# Reading an Antibody Interface: Ketosteroid Isomerase-like Protein

The surface the binder covers on this target, a ketosteroid isomerase-like protein from Pseudonocardiaceae, is mostly helical, with loops filling in the edges. The sequence used may be one domain of the protein.

Target sequence: MSSSDADEVVRAYLDAVGALDLEALADTLADDVVMDLPYAPPGFPRRVEGKADVTAFFAGMPAMITPLRFHDYRLDALADDPGSIVAQYASDARILATDRPYRNSYIARFRVRGGAITWFAEYFDPVTLVEALGGTVTMPGQEVPT

The binder is an antibody Fv, a heavy-chain and a light-chain variable domain. Residues are numbered sequentially along each chain.

Starting binder: VH: QVQLQQSGPGLVKPSGTLSLTCAVSGAPSLWSDLRSWVRQSPGRGLEWIGGIHFTGIIKYSPSLKSRVTMSVDQPKNQFSLHLTSVTAADTAVYYCARLSAVSAYWGQGTLVTVSS VL: DIQLTQSPSSLSVSVGDRVTITCRASQADKFVLAWYQQKPGKAPKLLLYAASYLASGVPSRFSGSGSGTDFTLTISSLQPEDFATYYCQHNRGLVFFGGGTKVEIK

Predicted complex (target, then binder):
């Protein structure tokens, strides 16, 4: 797998998720894909296994949030594994229940084999997500909002 | 295994308040779940009454909004329905449910009859 | 508010028939369009989500299609256990159901 082939698969994934295009998304995933969300706050899964379950996770989003509209992609291949991509990107969405904007920054690591993603881990700012969902996060010693 | 267990009286007098409670067990609520009440009158279709987002924000069906409240008892993992000023038109099977875009879990259903 | 118009309201069919049920939504949004099956005395069961994806454990004889505002549920070869009422649903935080389509034995 060349790094340009893996780059194309990851860009297709980001485009599909950003648009919530489930068919295009499913085409980028291996049947046995694993998705890790290590910074996911309580109430969100931290690991999802299998193409069907990963697709279902993203299929759950339109009831809760507008399309993520991923943008500002920067992709780099690992020197010792060109089928592994590190991606940085941003989102611009709105949470339906709160009517608040959700604009996050992401770093993710993808493993691509045979033209499909077999594993990825996506890291995002959980404070940004919690606040978009209507929560508050305060630093110690600051006034607690009421 | 997600389980939803309904409780509450099956008979309510006209002008009274219908009150039902749903206890949830098994897997915890997820970000995508909408804890809902849905009813079905005899020979009629399904009617969503309202739902509680995992954020705690509650939305109600516009047709029932003036008479309905829902609440959550988070320590007991329960949510409740109160429908006021009931008439015979409110006679229905009432279901609690956890609904998402991709999954649905339902309580056993409770027939509530509005009768003198 | 989303309005969902199902047709027909009922069908009289035989085992082995191909069954097609339609749902017209007042707004285009295939990603939140679902189909449910309900048998008498039972809670509804999710069949399809996002217009065309099978829920877990649903037989492949069920399929969904559509885009824009017009959606279909198809049963390729009706089985005895498929006699039921079918509902479309729209869920973008507020939930709306279609009026239902009753599939009955001829």
């Amino acid at each position: 797998m060349s790094s340009s082939d893996a780059d194309e698969v990851v860009r297709a994934y980001l485009d599909a998720v950003g648009a919530l295009d489930l068919e295009a998304l499913a085409d980028t995933l291996a049947d046995d894909v694993v998705m890790d969300l290590p910074y996911a706050p309580p109430g969100f899964p931290r690991r999802v296994e299998g193409k069907a379950d990963v697709t279902a996770f993203f299929a759950g989003m339109p009831a809760m949030i507008t399309p993520l509209r991923f943008h500002d992609y920067r992709l780099d291949a690992l020197a010792d594994d060109p089928g592994s991509i590190v991606a940085q990107y941003a989102s611009d969405a709105r949470i339906l229940a709160t009517d608040r904007p959700y604009r996050n920054s992401y770093i993710a690591r993808f493993r691509v084999r045979g033209g499909a993603i077999t594993w990825f881990a996506e890291y995002f700012d959980p404070v940004t997500l919690v606040e978009a969902l209507g929560g508050t996060v305060t630093m110690p010693g600051q006034e607690v909002p009421t | 295994q997600v389980q939803l267990q309904q409780s509450g009286p099956g008979l309510v007098k006209p002008s009274g308040t219908l009150s039902l409670t749903c206890a949830v067990s098994g897997a915890p609520s997820l970000w995508s779940d909408l804890r809902s009440w849905v009813r079905q009158s005899p020979g009629r279709g399904l009617e969503w009454i309202g739902g509680i987002h995992f954020t705690g924000i509650i939305k109600y069906s516009p047709s029932l909004k003036s008479r309905v409240t829902m609440s959550v008892d988070q320590p007991k993992n329960q949510f409740s329905l109160h429908l006021t000023s009931v008439t015979a038109a409110d006679t229905a099977v009432y279901y609690c449910a956890r609904l998402s875009a991709v999954s649905a879990y339902w309580g056993q259903g409770t027939l509530v009859t509005v009768s003198s | 508010d989303i309005q969902l118009t199902q047709s027909p309201s009922s069908l009289s069919v035989s085992v082995g028939d191909r069954v097609t049920i339609t749902c017209r939504a007042s707004q285009a949004d295939k990603f939140v369009l679902a189909w449910y099956q309900q048998k008498p005395g039972k809670a509804p069961k999710l069949l399809l989500y996002a217009a065309s994806y099978l829920a877990s454990g649903v037989p492949s004889r069920f399929s969904g299609s559509g885009s824009g505002t017009d959606f279909t549920l198809t049963i390729s070869s009706l089985q005895p256990e498929d006699f039921a009422t079918y509902y479309c649903q729209h869920n973008r935080g507020l939930v709306f159901f279609g009026g239902g389509t009753k599939v009955e034995i001829k």

One patch of the target surface runs from T55 to M64 and includes A56, F57, A59, G60, M61, P62 and A63. Beside it lie L22, E23 and A26 on another helix, and L133. The loops contribute L20 and D21, then G43, F44 and P45, then I65, then L96, A97 and T98, with D99 on a strand close by. Much of this is greasy or small, with acidic groups at D21, E23 and D99.

In the starting model, heavy-chain W31 lies against target F44, F57, G60, M61 and M64. Heavy-chain H53, F54, T55 and I57 cover the region around A97, T98, M64 and L133. Light-chain F31 and Y53 face the L20 to E23 stretch, while light-chain R92 and G93 meet P62 and A63.

Structures and outcomes alike are a prediction model's view of the interface; nothing here was measured in a laboratory. Each round makes one swap in the incumbent, the best design so far.

## Round 1. Heavy chain, L to N at position 30

Here L to N at position 30 of the heavy chain is examined. Binding to the target is predicted to be enhanced by it. The position is in CDR-H1, beside W31. The old leucine makes no steady contact with the target, and the new asparagine only grazes target G43. A polar side chain probably suits this sparsely contacted spot better than a greasy one. Elsewhere, light-chain F31 shifts from target L20 towards E23, and heavy-chain A101 and V102 lose their contacts with G60 and A59. N30 is carried forward.

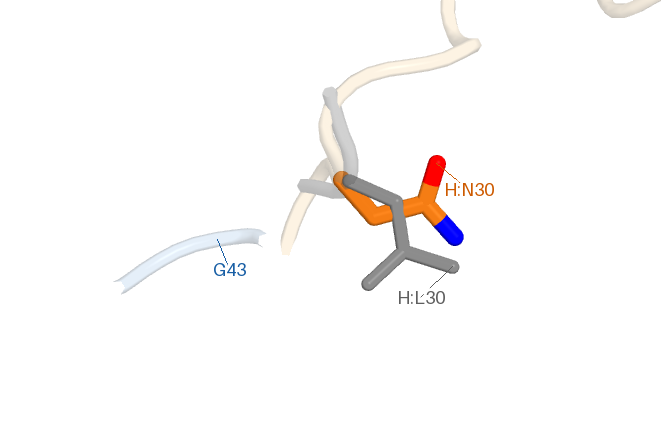
Heavy-chain L to N at position 30, with the old side chain in gray, the new one in orange and target residue G43 in blue. Throughout, dashed lines are the polar contacts of just the one model drawn; only those that persist from model to model count as bonds in the text.

## Round 2. Light chain, G to W at position 93

G to W at position 93 of the light chain, applied to this binder, is predicted to yield a binder of the target equivalent to the incumbent. The residue is in CDR-L3. Glycine touches target A63 only lightly. Tryptophan forms a backbone-to-backbone hydrogen bond with A63 and lies against M64, L96 and A97. Yet heavy-chain H53 loses A97, heavy-chain F54 loses L133, and light-chain R92 loses its packing with P62. The new contacts may simply be offset by those losses. G93 stays.

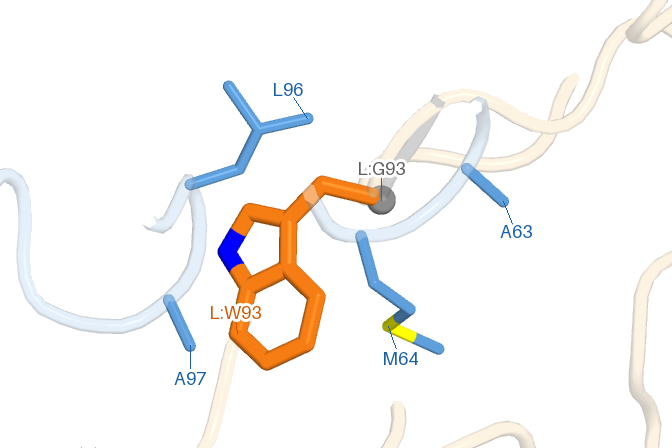
Light-chain G to W at position 93, shown with target residues A63, M64, L96 and A97.

## Round 3. Light chain, R to G at position 92

Introducing R to G at position 92 of the light chain is predicted to lower binding to the target, and by a large margin. This CDR-L3 arginine uses its side chain to hydrogen-bond to the backbone of target P62, and it also packs against that proline. Glycine leaves only faint contact with A63 and L96. With no side chain, it cannot replace the arginine's hydrogen bond, which is the likely reason for the drop. The light-chain K30 salt bridge with target E23 disappears too, as does the contact between light-chain F31 and D21. R92 stays.

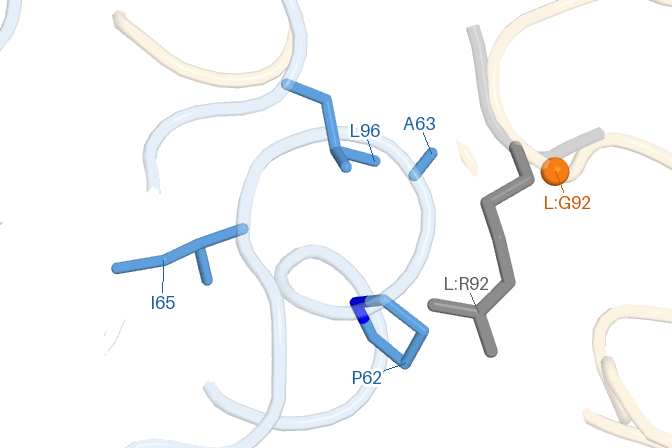
Light-chain R to G at position 92, shown with target residues P62, A63, I65 and L96.

## Round 4. Light chain, N to H at position 91

Binding to the target is what is examined for the N to H variant at position 91 of the light chain, and the predicted result is parity with the incumbent. Asparagine, in CDR-L3, has only a marginal contact with target A63. Histidine is larger and rests against that alanine more firmly. Around it, heavy-chain V102 trades A56 for A59, and light-chain F31 lets go of E23. A firmer touch on one small alanine perhaps offers little to gain. N91 stays.

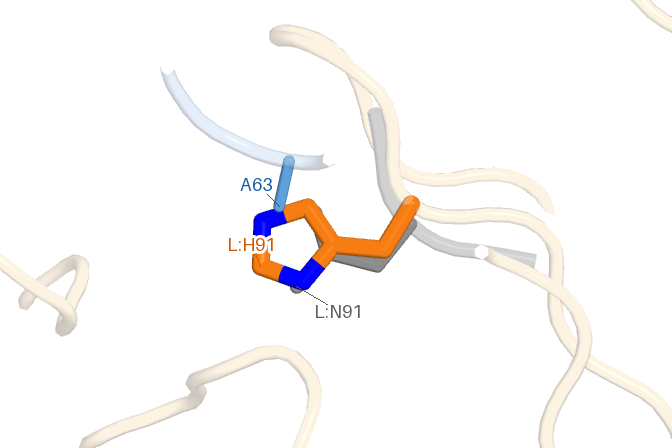
Light-chain N to H at position 91, shown with target residue A63.

## Round 5. Heavy chain, H to F at position 53

Against the incumbent, H to F at position 53 of the heavy chain likely wins on binding, by the model's estimate. The position is in CDR-H2. Histidine already packs against target M64 and A97, and phenylalanine packs against the same pair. The only change elsewhere is a loss: light-chain R92 no longer packs against P62, although its hydrogen bond there remains. The contacts therefore do not explain the gain. F53 is carried forward, so the incumbent now holds N30 and F53 in the heavy chain.

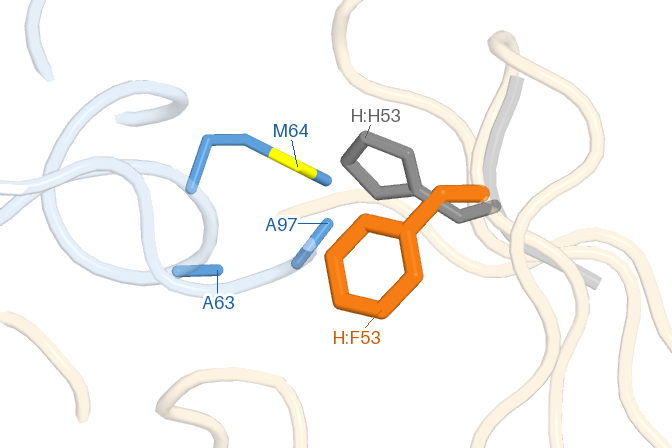
Heavy-chain H to F at position 53, shown with target residues A63, M64 and A97.

## Round 6. Heavy chain, W to F at position 31

Here W to F at position 31 of the heavy chain is examined. Binding to the target is predicted to be diminished by it. In the incumbent, this CDR-H1 tryptophan lies against target G43, F44, F57, G60, M61 and M64, and its backbone hydrogen-bonds with that of G43. Phenylalanine keeps the backbone bond and the contacts with F44, F57, G60 and M61, but loses the packing on G43 and M64. Its smaller ring probably fills the site less completely. New contacts from heavy-chain S32 to G60 and light-chain R92 to P62 do not rescue the prediction. W31 stays.

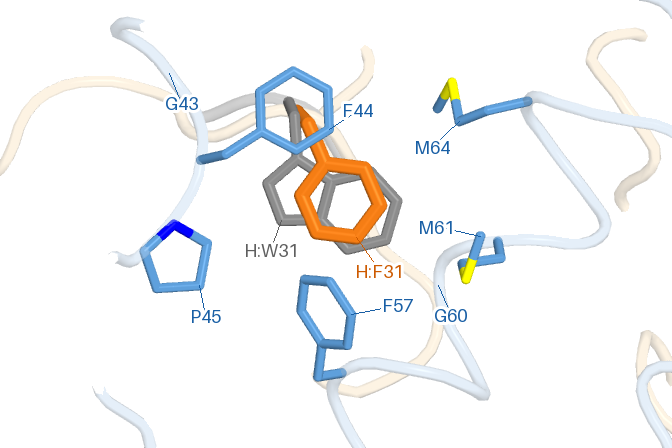
Heavy-chain W to F at position 31, shown with target residues G43, F44, P45, F57, G60, M61 and M64.

## Round 7. Light chain, F to I at position 31

F to I at position 31 of the light chain, applied to this binder, is predicted to yield a binder of the target equivalent to the incumbent. This is CDR-L1, a different site from heavy-chain W31 despite the shared number. Phenylalanine packs against target D21, L22 and E23. Isoleucine keeps L22, gives up the two acidic residues and picks up P62. Light-chain Y53 also gains contact with L22, which may help to cover the change. F31 stays.

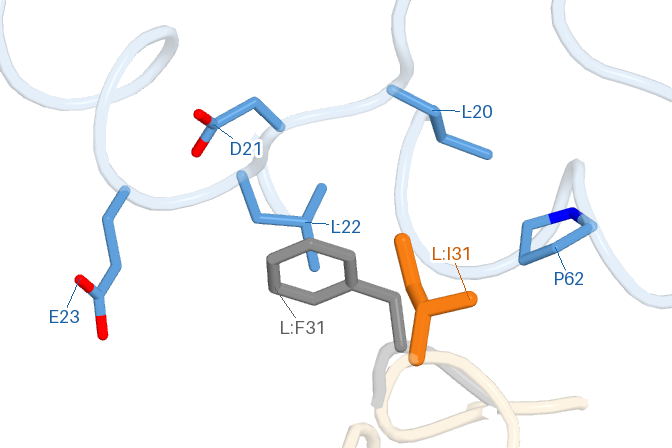
Light-chain F to I at position 31, shown with target residues L20, D21, L22, E23 and P62.

## Round 8. Heavy chain, W to K at position 31

Introducing W to K at position 31 of the heavy chain is predicted to lower binding to the target, and severely. The tryptophan's broad contact shrinks to packing on G43 alone, and the backbone hydrogen bond there is gone. A charged, flexible lysine is probably a poor match for a surface lined by F44, F57, M61 and M64. Heavy-chain F54 gains M64, but heavy-chain F53 loses it, and light-chain F31 loses E23. Heavy-chain V102 moves from A56 to A59. W31 stays.

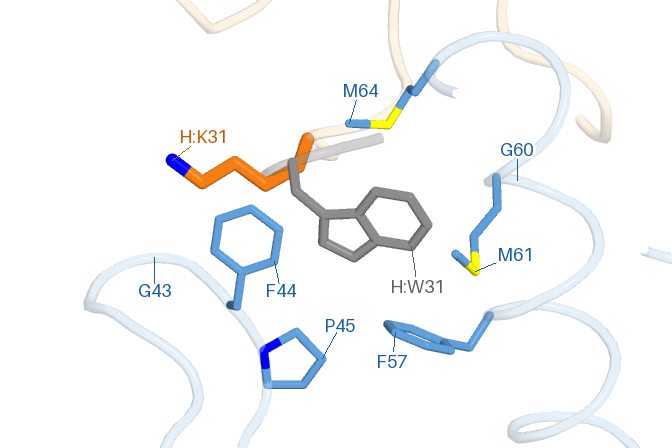
Heavy-chain W to K at position 31, shown with target residues G43, F44, P45, F57, G60, M61 and M64.

## Round 9. Light chain, F to E at position 31

Binding to the target is what is examined for the F to E variant at position 31 of the light chain, and the predicted result is parity with the incumbent. Glutamate gives up phenylalanine's contacts with D21, L22 and E23 and rests on P62 instead. It brings negative charge to a neighbourhood that already holds D21 and E23, which would not ordinarily look attractive. Light-chain Y53, however, gains packing on L22 and a side-chain hydrogen bond to the backbone of E23, possibly making up the difference. F31 stays.

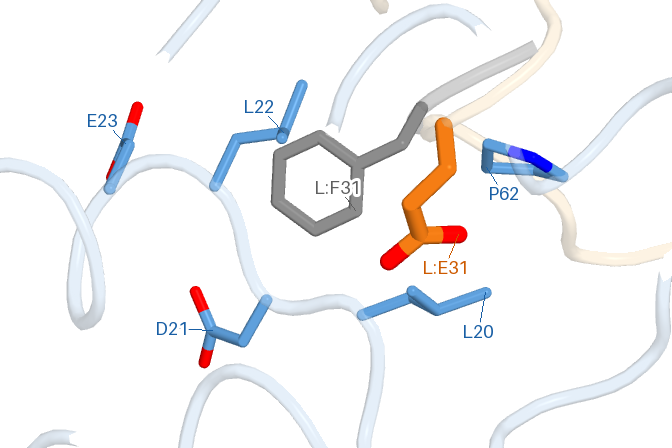
Light-chain F to E at position 31, shown with target residues L20, D21, L22, E23 and P62.

## Round 10. Heavy chain, K to I at position 59

Against the incumbent, K to I at position 59 of the heavy chain likely ties on binding, as modelled. This CDR-H2 lysine has a salt bridge with target D99, a side-chain hydrogen bond to the backbone of L96, and packing on A97. Isoleucine keeps only the last. Heavy-chain N30 and F54 gain G43 and heavy-chain F53 gains L133, while W31 loses its packing on G43 and F54 loses L133. These rearrangements may compensate for the lost polar contacts, but the contacts alone cannot settle it. K59 stays.

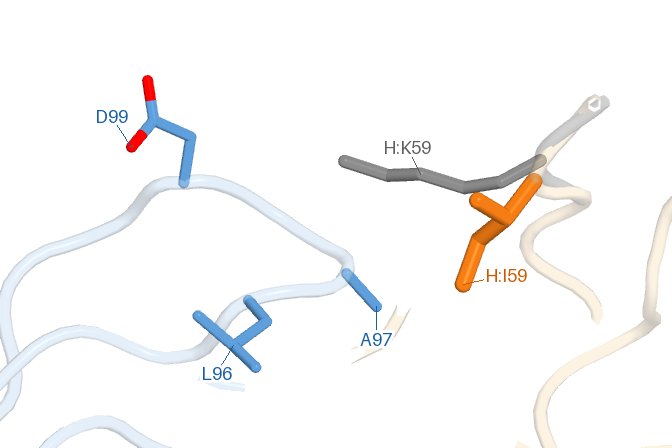
Heavy-chain K to I at position 59, shown with target residues L96, A97 and D99.

## Round 11. Heavy chain, W to M at position 31

Here W to M at position 31 of the heavy chain is examined. Binding to the target is predicted to be strongly diminished by it. Methionine is greasy, and it still reaches F44, F57 and M64, but it loses G43, G60 and M61 along with the backbone hydrogen bond. Lacking an aromatic ring, it probably cannot cover the patch as tryptophan does. The backbone bond between light-chain G93 and A63 also goes, despite new light-chain R92 contacts with P62 and L96. W31 stays.

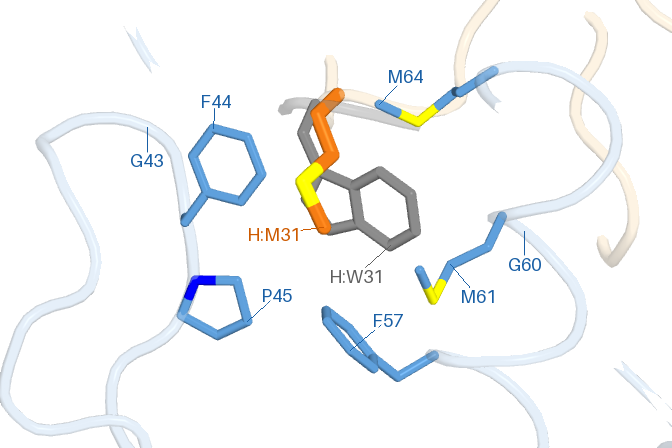
Heavy-chain W to M at position 31, shown with target residues G43, F44, P45, F57, G60, M61 and M64.

## Round 12. Heavy chain, N to I at position 30

N to I at position 30 of the heavy chain, applied to this binder, is predicted to yield a looser binder of the target. Both side chains only skim target G43, so direct contact does not separate them. The only change elsewhere is that light-chain F31 loses E23. Polarity is the plausible difference: a greasy side chain with little to pack against gains nothing here. N30 stays.

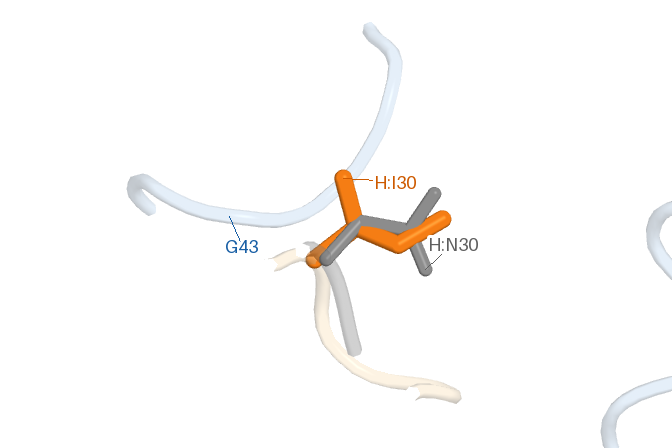
Heavy-chain N to I at position 30, shown with target residue G43.

## Round 13. Light chain, N to Y at position 91

Introducing N to Y at position 91 of the light chain is predicted to leave binding to the target intact. Asparagine lightly touches P62 and A63; tyrosine settles more firmly on A63, and heavy-chain V102 gains A59. As with histidine in Round 4, a bigger ring brings more contact with A63 but no predicted advantage. N91 stays.

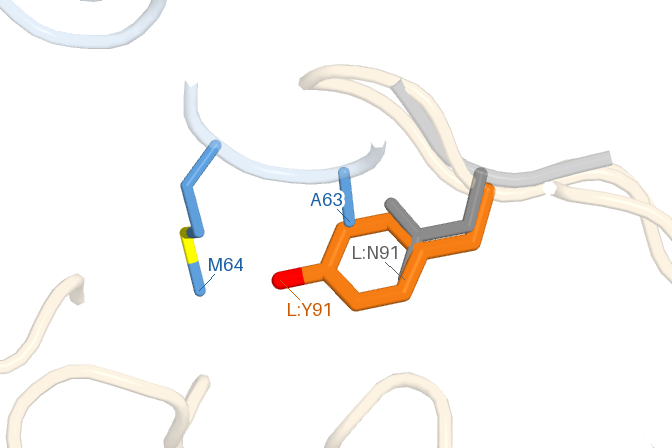
Light-chain N to Y at position 91, shown with target residues A63 and M64.

## Round 14. Heavy chain, F to N at position 53

Binding to the target is what is examined for the F to N variant at position 53 of the heavy chain, and the predicted result is parity with the incumbent. Asparagine gives up M64 and keeps only a slight contact with A97. Light-chain R92 regains packing on P62, while light-chain G93 loses its backbone bond with A63. The tie warns against crediting Round 5 to the aromatic ring alone. F53 stays.

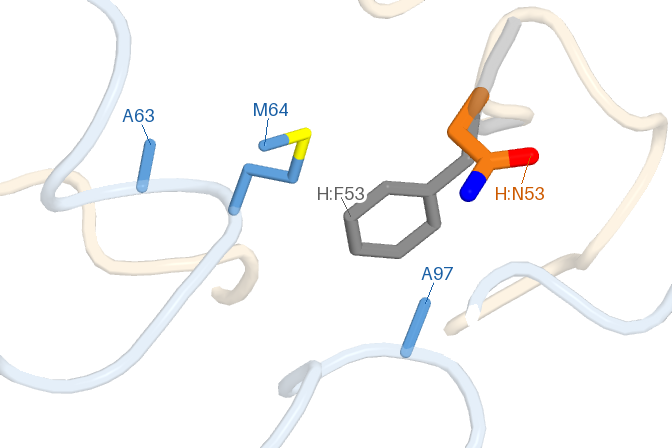
Heavy-chain F to N at position 53, shown with target residues A63, M64 and A97.

## The design that stands

The overall best is the starting binder with two heavy-chain swaps, L to N at position 30 and H to F at position 53. It is predicted to bind better than the start.

Final binder: VH: QVQLQQSGPGLVKPSGTLSLTCAVSGAPSNWSDLRSWVRQSPGRGLEWIGGIFFTGIIKYSPSLKSRVTMSVDQPKNQFSLHLTSVTAADTAVYYCARLSAVSAYWGQGTLVTVSS VL: DIQLTQSPSSLSVSVGDRVTITCRASQADKFVLAWYQQKPGKAPKLLLYAASYLASGVPSRFSGSGSGTDFTLTISSLQPEDFATYYCQHNRGLVFFGGGTKVEIK

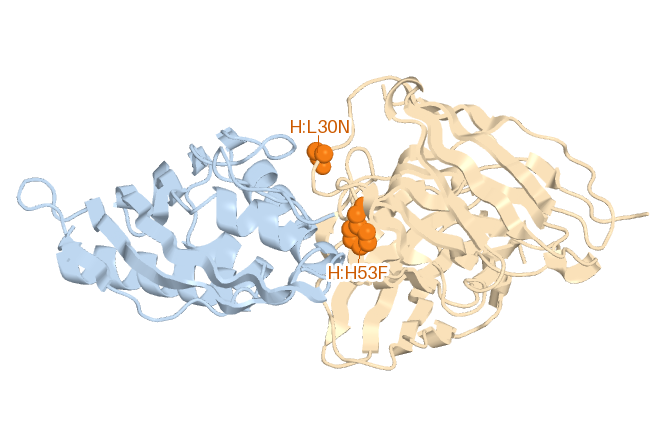
The whole final complex, with the target in pale blue, the binder in pale orange and the side chains that differ from the start as orange spheres.

## What this target wants from a binder

The predictions favor a large aromatic side chain at heavy-chain position 31, facing the target's F44, F57, G60, M61 and M64. Tryptophan is best of those tried, phenylalanine is weaker, and methionine and lysine are much weaker. Avoid charge or a slimmer chain there.

They also favor keeping arginine at light-chain position 92, where its side chain bonds to the backbone of P62. Glycine is the only replacement tried, so other polar residues remain open.

At heavy-chain position 30, near G43, polar asparagine is preferred over both leucine and isoleucine. At heavy-chain position 53, phenylalanine improves on histidine, but asparagine matches it, so no single chemistry is established.

Other positions look tolerant. Light-chain position 31 accepts phenylalanine, isoleucine or glutamate; light-chain position 91 accepts asparagine, histidine or tyrosine; and light-chain position 93 accepts glycine or tryptophan. Even the lysine at heavy-chain position 59, with its salt bridge to D99, can be isoleucine at no predicted cost. Extra contact at such places is not, by itself, a reason to expect tighter binding.